The target is a DUF4178 domain-containing protein from Bacteroidota.

Target sequence: MGLFDFFKKKEEEPSYDPTNLKLIDLREGFILDYDMQSWEVVKAFEYDWGNDYFTLELRLDNGTDSLHLAVDDNDGMELTLTKDVKVRHLDEDLPEYIVEHETAPKKLVYEGTVYYLDEESAGYCKEITAPDNAWQELINWDYYDKTEKKHLSVTQWGDREFECAVGRVAKEFEFSNIIPGKG

Starting minibinder sequence: MAGLSSRQLFRLLREDGGLSHRQAKQLVRRLREAEGRGIPVNLADAYNEFMREQREEQEERLAELRRRRRR

Predicted complex (target, then binder):
């Protein structure tokens, strides 16, 4: 039973195995350990990329820092852990480039690292607890450095509305002790 | 997929097939699932069909989004 079997149900019991919680089971209010600290899931988003390809994104908060954990469990679990970066702090001219060219550059340099464009994707995003009419369209560009360990994303929500995040590929064993929230 | 491991197949699809990281993982999984069910699969045919599916859906969604944003 996957993440997407439950997102259309309102006020129903979460469908997870409390004796075997996995990262794909994370929802708003859950708590987990990472980097020797406890983090709360303060928001959870579902992304629909077409062809029954769905991914999960969790906003994590530990009281002083925020992180984004992207969980892709379609073809084996893959994790990306990132932080928000303002689009102009990432690349001052990036919004104008994307609007003019209707796509993102093939390379971006951030803090001394070269990131190469891997995929351009159209999709829809909804906060899991939001109504079914709340899906928002987006275009996303995923970048990796040459090692494929560092990750950078650029998301365009509206004409000049961008969200960017920079970080790295993460491993499942880095996260532990998942505690479900009150339903 | 005579004698190729999943890792070897992934690298082949990335390096020779030009697939993105996600696409390569997805196609490897489809090929292994078909193999596990005993369905004969020609790699070149599976690659071409997969790429056709990817182009058709994503190109349509991207074109629609860009048209709406230009207004």
């Amino acid at each position: 039973m996957g993440l997407f079997d439950f997102f259309k149900k309102k006020e129903e019991e979460p469908s997870y195995d409390p004796t075997n919680l996995k990262l794909i089971d994370l929802r708003e209010g859950f708590i987990l350990d990472y980097d020797m600290q406890s983090w709360e899931v303060v928001k959870a988003f579902e992304y629909d990329w077409g062809n029954d390809y769905f991914t999960l994104e969790l906003r994590l908060d530990n009281g002083t820092d925020s992180l984004h954990l992207a969980v892709d469990d379609n073809d084996g679990m893959e994790l990306t852990l990132t932080k928000d970066v303002k689009v102009r702090h990432l690349d001052e001219d990036l919004p104008e480039y994307i609007v003019e060219h209707e796509t993102a550059p093939k390379k971006l340099v951030y803090e001394g690292t070269v990131y190469y464009l891997d995929e351009e994707s159209a999709g829809y995003c909804k906060e899991i607890t939001a109504p079914d009419n709340a899906w928002q369209e987006l275009i996303n560009w995923d970048y990796y450095d040459k090692t494929e360990k560092k990750h950078l994303s650029v998301t365009q929500w509206g004409d000049r509305e961008f969200e960017c995040a920079v970080g790295r590929v993460a491993k499942e064993f880095e996260f532990s002790n998942i505690i479900p929230g009150k339903g | 997929m005579a004698g190729l491991s999943s890792r070897q197949l992934f690298r082949l699809l990335r390096e020779d097939g030009g697939l993105s990281h996600r696409q390569a993982k997805q196609l490897v999984r489809r090929l292994r699932e078909a193999e596990g069910r005993g369905i004969p699969v020609n790699l070149a045919d599976a690659y071409n069909e997969f790429m056709r599916e990817q182009r058709e859906e994503q190109e349509e969604r991207l074109a629609e989004l860009r048209r709406r944003r230009r207004r």

All structures and binding outcomes here are computed predictions, so experiments might show something different.

## Variant 1

Should Arg29Met + Leu62Tyr + Arg66Val + Arg68Ala go into the affinity-maturation round? No, the set is predicted to undermine binding.

Binder Arg29 hydrogen-bonds to the backbone of target Asn74. On binder helix 3, Arg66 and Arg68 form salt bridges with target Glu120 and Glu137, while binder Leu62 rests against target Ala122 and Ile139. The variant cannot be placed reliably, but losing positive charge against an acidic surface plausibly hurts.

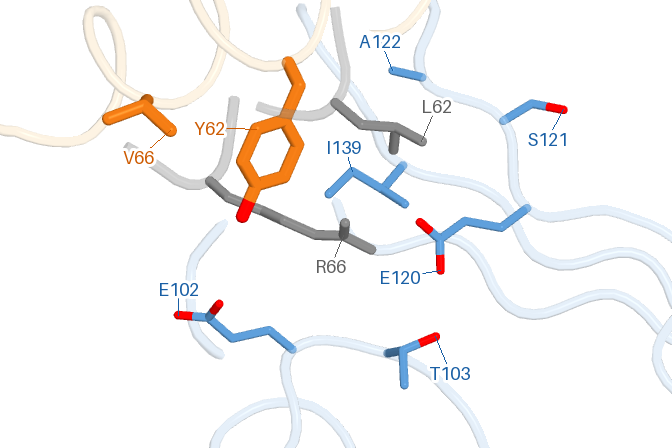
Leu62Tyr + Arg66Val near target Glu102, Glu120 and Ile139, with old side chains gray, new ones orange and target residues blue. Each close-up shows one of several predicted models, with close polar atoms joined by dashes; a bond that most other predictions lack is treated as absent in the text.

## Variant 2

If we make Arg14Phe + His21Lys + Gln23Met + Glu57Arg, do we lose affinity? Yes, predicted affinity falls.

Binder Arg14, on helix 1, pairs with target Asp118 and Glu148, and binder His21 hydrogen-bonds to target Glu78. The new contacts are uncertain, though phenylalanine cannot form those salt bridges.

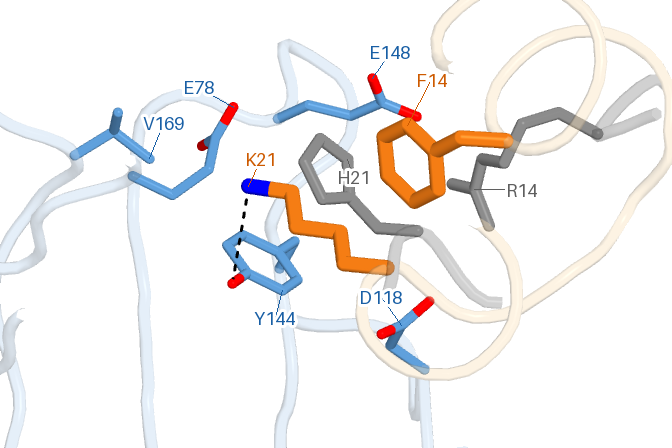
His21Lys + Arg14Phe near target Glu78, Asp118 and Glu148.

## Variant 3

Does Gln58Glu + Arg61Met + Arg68Glu + Arg69Glu weaken the interaction? Yes, the modelled interaction weakens greatly.

Binder helix 3 loses three arginines, including the partner of target Glu137, and gains three acids. Charge repulsion is a likely cause, though no dependable structure confirms it.

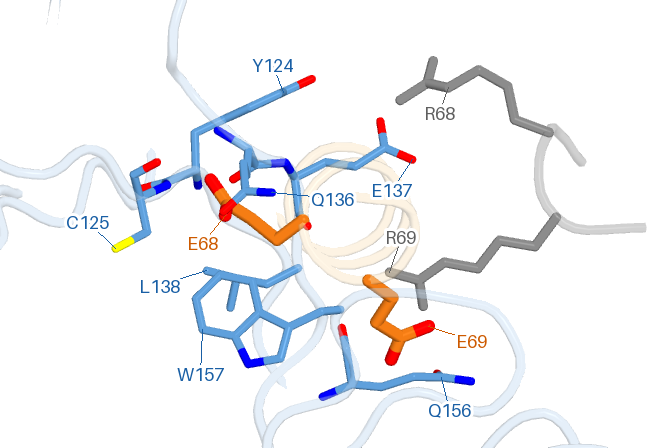
Arg69Glu + Arg68Glu overlaid on the earlier pose, near target Glu137 and Gln156.

## Variant 4

Does the binder bind better with Gln23Glu + Arg30Gln + Arg69Leu + Arg70Gln? Yes, predicted binding improves, and this becomes the running best.

Binder Leu69 gives up arginine's hydrogen bonds to target Gln156 and Trp157, but lies against Leu138, Ile139 and Gly158, a patch that may suit a nonpolar side chain. Binder Gln70 trades a salt bridge with target Glu102 for a hydrogen bond to Gln156. Binder Glu23 sits near the like-charged target Glu119, and binder position 30 makes no lasting contact. No single replacement can take the credit.

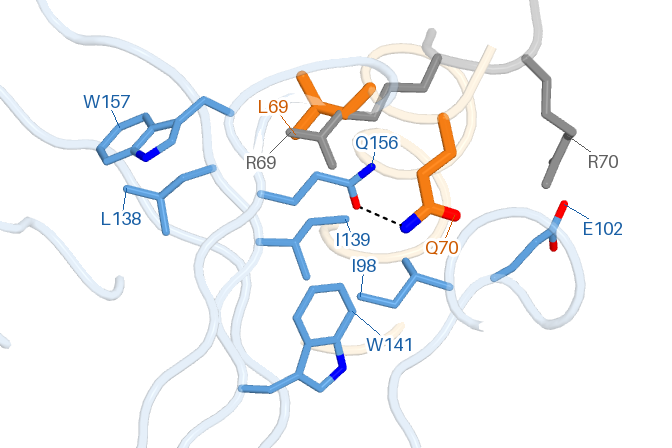
Arg69Leu + Arg70Gln near target Glu102, Ile139 and Gln156.

## Variant 5

I'm tempted to drop Arg22Gln + Lys25Leu. Would that mean missing a better binder? No, predicted binding declines sharply.

On binder helix 2, Arg22 forms salt bridges with target Glu119 and Asp142, as binder Lys25 does with target Asp72. The variant has no trustworthy placement, perhaps because neutral side chains cannot keep these anchors.

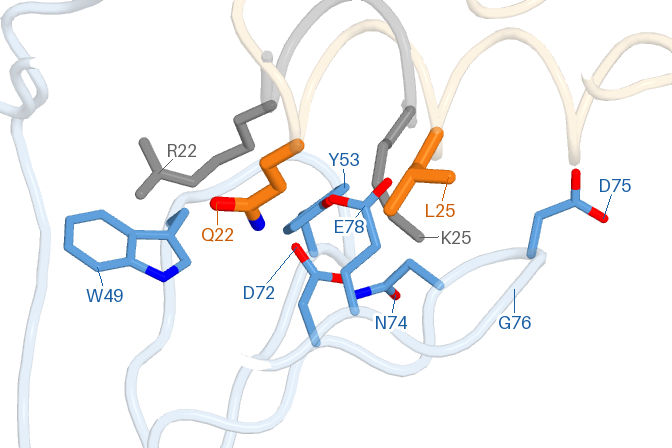
Arg22Gln + Lys25Leu overlaid on the earlier pose, near target Trp49, Tyr53 and Asp72.

## Variant 6

Should Arg14Asn + Gln54Asp + Leu62Asp + Gln70Tyr go forward to affinity maturation? No, it is expected to undermine binding severely.

Binder position 14 loses its charge, and an acid replaces binder Leu62, which lies against target Glu120 and Ile139. Either could be costly, but the new arrangement is unresolved.

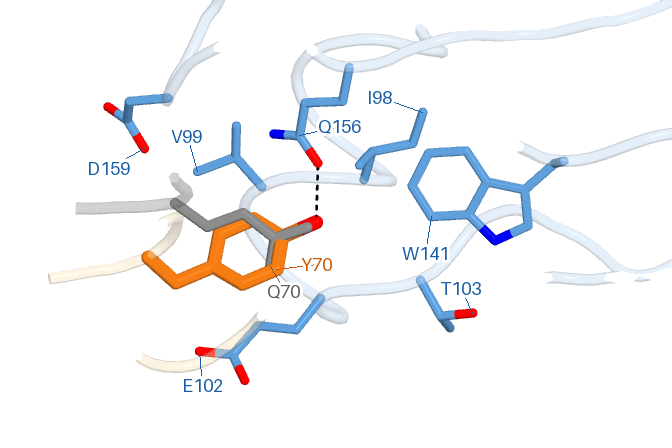
Gln70Tyr near target Glu102 and Gln156.

## Variant 7

If we make Ser20His + Arg22Tyr + Leu69Lys + Arg71Thr, do we lose affinity? Yes, computed affinity falls steeply.

Tyrosine cannot reproduce binder Arg22's salt bridges, and lysine brings charge where binder Leu69 meets target Ile139. Without a reliable complex, both explanations remain inferences.

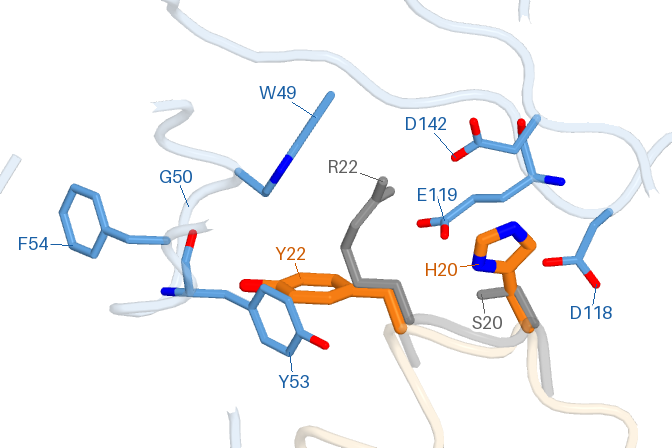
Arg22Tyr + Ser20His overlaid on the earlier pose, near target Trp49, Glu119 and Asp142.

## Variant 8

Does Phe10Tyr + Arg11Pro + Ser20Asn + Gln54Leu weaken the interaction? Yes, it is predicted to be far weaker.

Binder Arg11 pairs with target Glu148, while binder Ser20 and Gln54 hydrogen-bond to target Glu119 and Asn51, respectively. What replaces these contacts is unclear; proline removes a charge and may also distort helix 1.

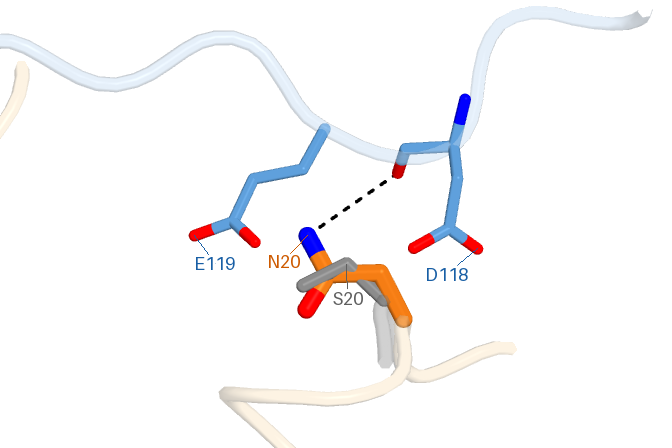
Ser20Asn near target Asp118 and Glu119.

## Variant 9

Does the binder bind better with Ser20Arg + Arg66His + Arg68Met + Arg71Asn? No, modelled binding is much worse.

The binder's helix 3 salt bridges to target Glu120 and Glu137 probably disappear, and arginine may crowd the loop site of the small binder Ser20. The resulting geometry is uncertain.

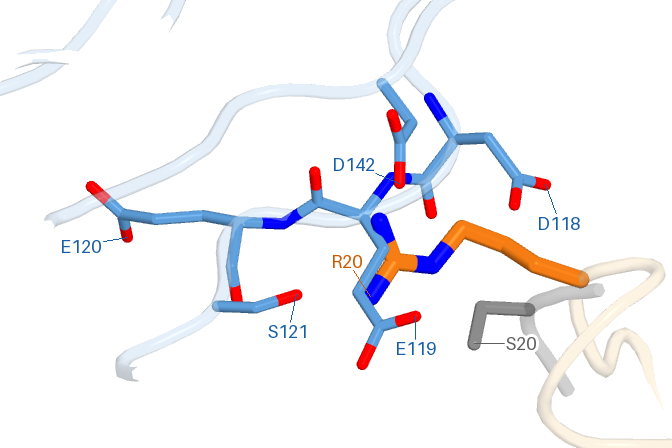
Ser20Arg overlaid on the earlier pose, near target Asp118 and Glu119.

## Variant 10

I'm tempted to drop Ser20Thr + Gln26Met. Would that mean missing a better binder? Yes, it is predicted to bind far better, and both replacements join the running best.

Binder Thr20 keeps serine's contacts with target Asp118 and Glu119, including the hydrogen bond to the latter. Binder Met26 lies against target Tyr53, as glutamine does, and also reaches Asn51. Nearby, binder Lys25 switches its salt bridge from target Asp72 to Glu78. Methionine may suit the aromatic ring better, but these modest shifts do not fully explain the gain, and neither replacement is tested alone.

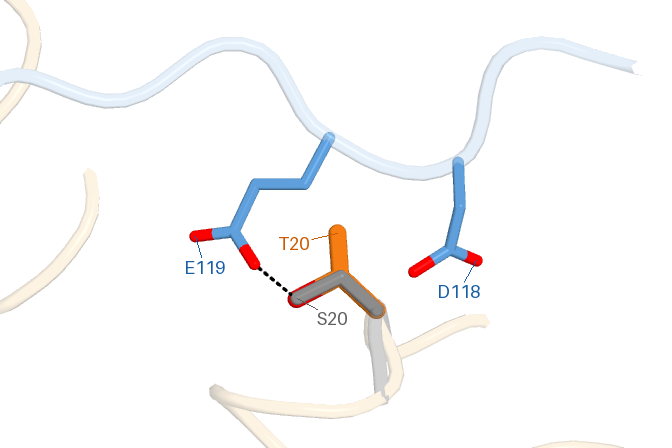
Ser20Thr near target Asp118 and Glu119.

## Variant 11

Should Arg7Lys + Lys25Arg + Arg29Lys + Gln54Phe go into the affinity-maturation round? Yes, it is predicted to boost binding, and all four enter the running best.

Binder Arg25 forms salt bridges with both target Asp72 and Glu78, where lysine reaches only Glu78, and adds a hydrogen bond to Tyr53. Binder Lys29 keeps hydrogen bonds to target Asp52 and Asn74, binder Phe54 settles against target Asn51, and binder position 7 stays without a stable contact. Arginine's broad charged group at 25 may help, though its share cannot be separated.

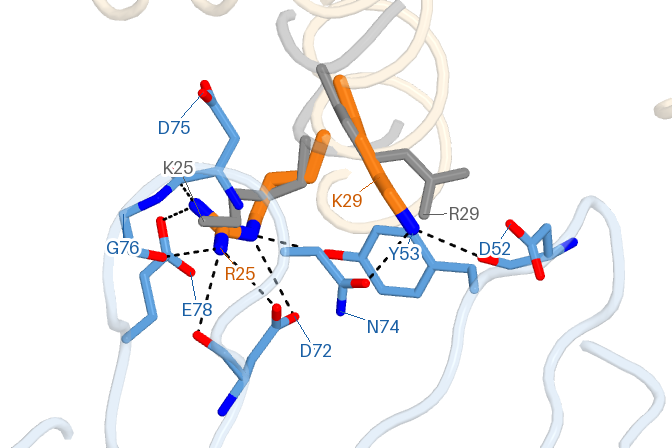
Lys25Arg + Arg29Lys near target Tyr53, Asp72, Asn74 and Glu78.

## Variant 12

If we make Arg22Val + Met26Tyr + Gln58Asn + Leu62Tyr, do we lose affinity? Yes, predicted affinity drops heavily.

Valine lacks the reach and charge that link binder Arg22 to target Glu119 and Asp142, and the tyrosines may be too bulky for their sites. No credible placement emerges to check this.

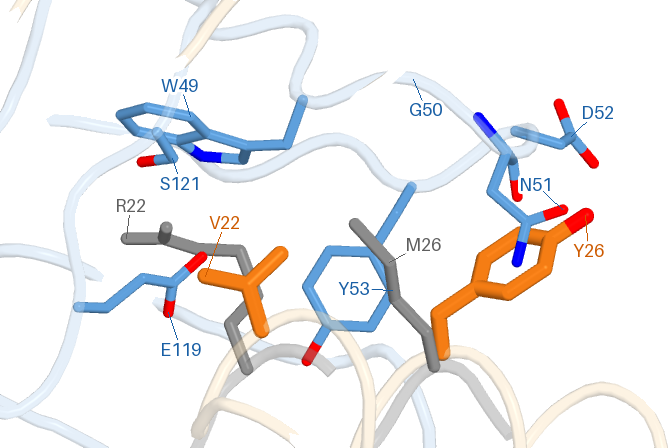
Arg22Val + Met26Tyr overlaid on the earlier pose, near target Trp49, Tyr53 and Glu119.

## Variant 13

Does Arg25Glu + Lys29Phe + Leu62Arg + Arg68Glu weaken the interaction? Yes, the computed interaction is much weaker.

Binder position 25 faces target Asp72 and Glu78, and binder position 68 faces target Glu137. Reversing both charges probably turns attraction into repulsion, although the new contacts are unknown.

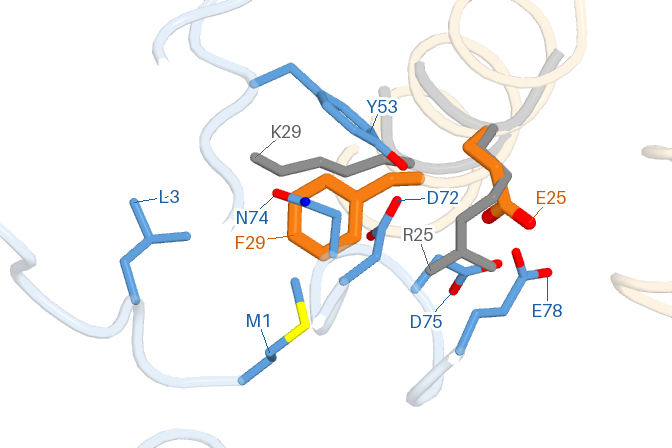
Arg25Glu + Lys29Phe overlaid on the earlier pose, near target Asp72, Asn74 and Glu78.

## Variant 14

Does the binder bind better with Arg22Gln + Gln58Tyr + Leu62Thr + Leu65Pro? No, it is expected to bind far worse.

The binder loses Arg22 and two leucines that cover target Ala122 and Ile139, and proline may kink helix 3. The modelled complex is too uncertain to distinguish these causes.

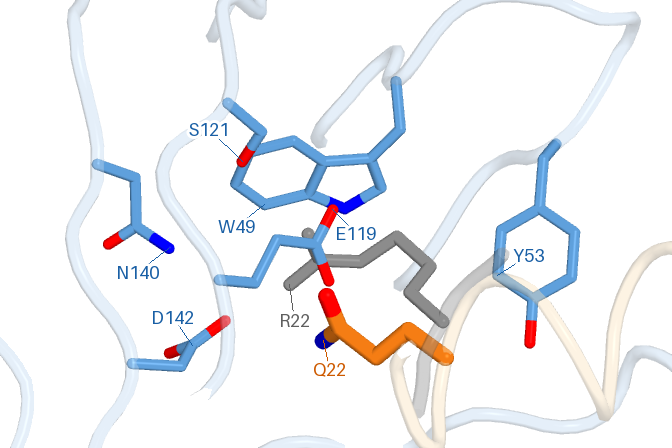
Arg22Gln overlaid on the earlier pose, near target Glu119, Ser121 and Asp142.

## Variant 15

I'm tempted to drop Thr20Arg + Arg22Pro + Arg68Lys + Arg71Lys. Would that mean missing a better binder? No, predicted binding declines drastically.

Proline cannot make binder Arg22's salt bridges, and arginine may not fit where binder Thr20 meets target Asp118 and Glu119. No reliable structure settles the matter.

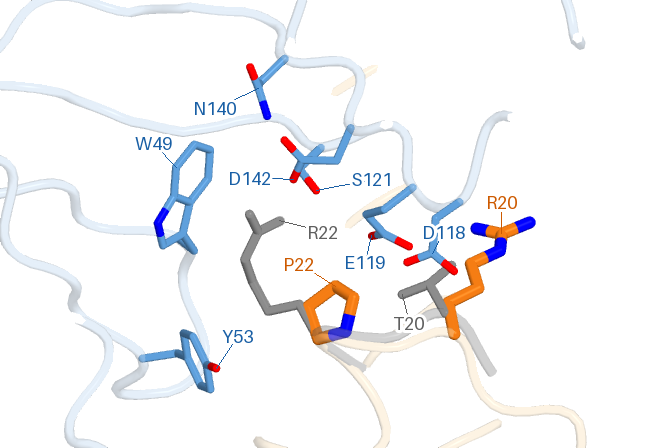
Arg22Pro + Thr20Arg near target Asp118, Glu119 and Asp142.

## What the target wants

The overall best is variant 11, which also carries the replacements of variants 4 and 10 and is predicted to bind far better than the start.

Final sequence: MAGLSSKQLFRLLREDGGLTHREARMLVKQLREAEGRGIPVNLADAYNEFMREFREEQEERLAELRRRLQR

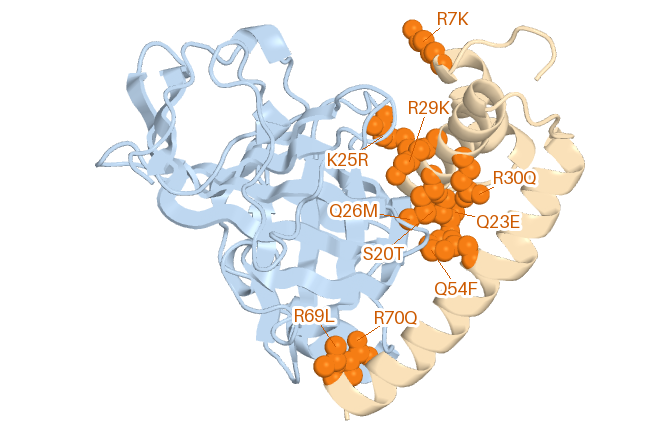
The final complex, with the target pale blue, the binder pale orange and side chains that differ from the start as orange spheres.

The predictions favor positive side chains aimed at the target's acids. Binder Arg22 pairs with target Glu119 and Asp142, and binder Arg25 with target Asp72 and Glu78, while binder Arg14, Arg66 and Arg68 add further salt bridges.

They also favor nonpolar packing: binder Met26 against target Trp49 and Tyr53, and binder Leu62, Leu65 and Leu69 around target Ile139. On the binder, a small hydroxyl side chain at 20, histidine at 21 and glutamine at 70 supply hydrogen bonds.

The predictions disfavor replacing binder Arg22, putting acids at binder positions 25, 62 or 68, adding large side chains at 20 or 62, and placing proline in the helices. Because the replacements always come in groups, each single-position preference remains an inference.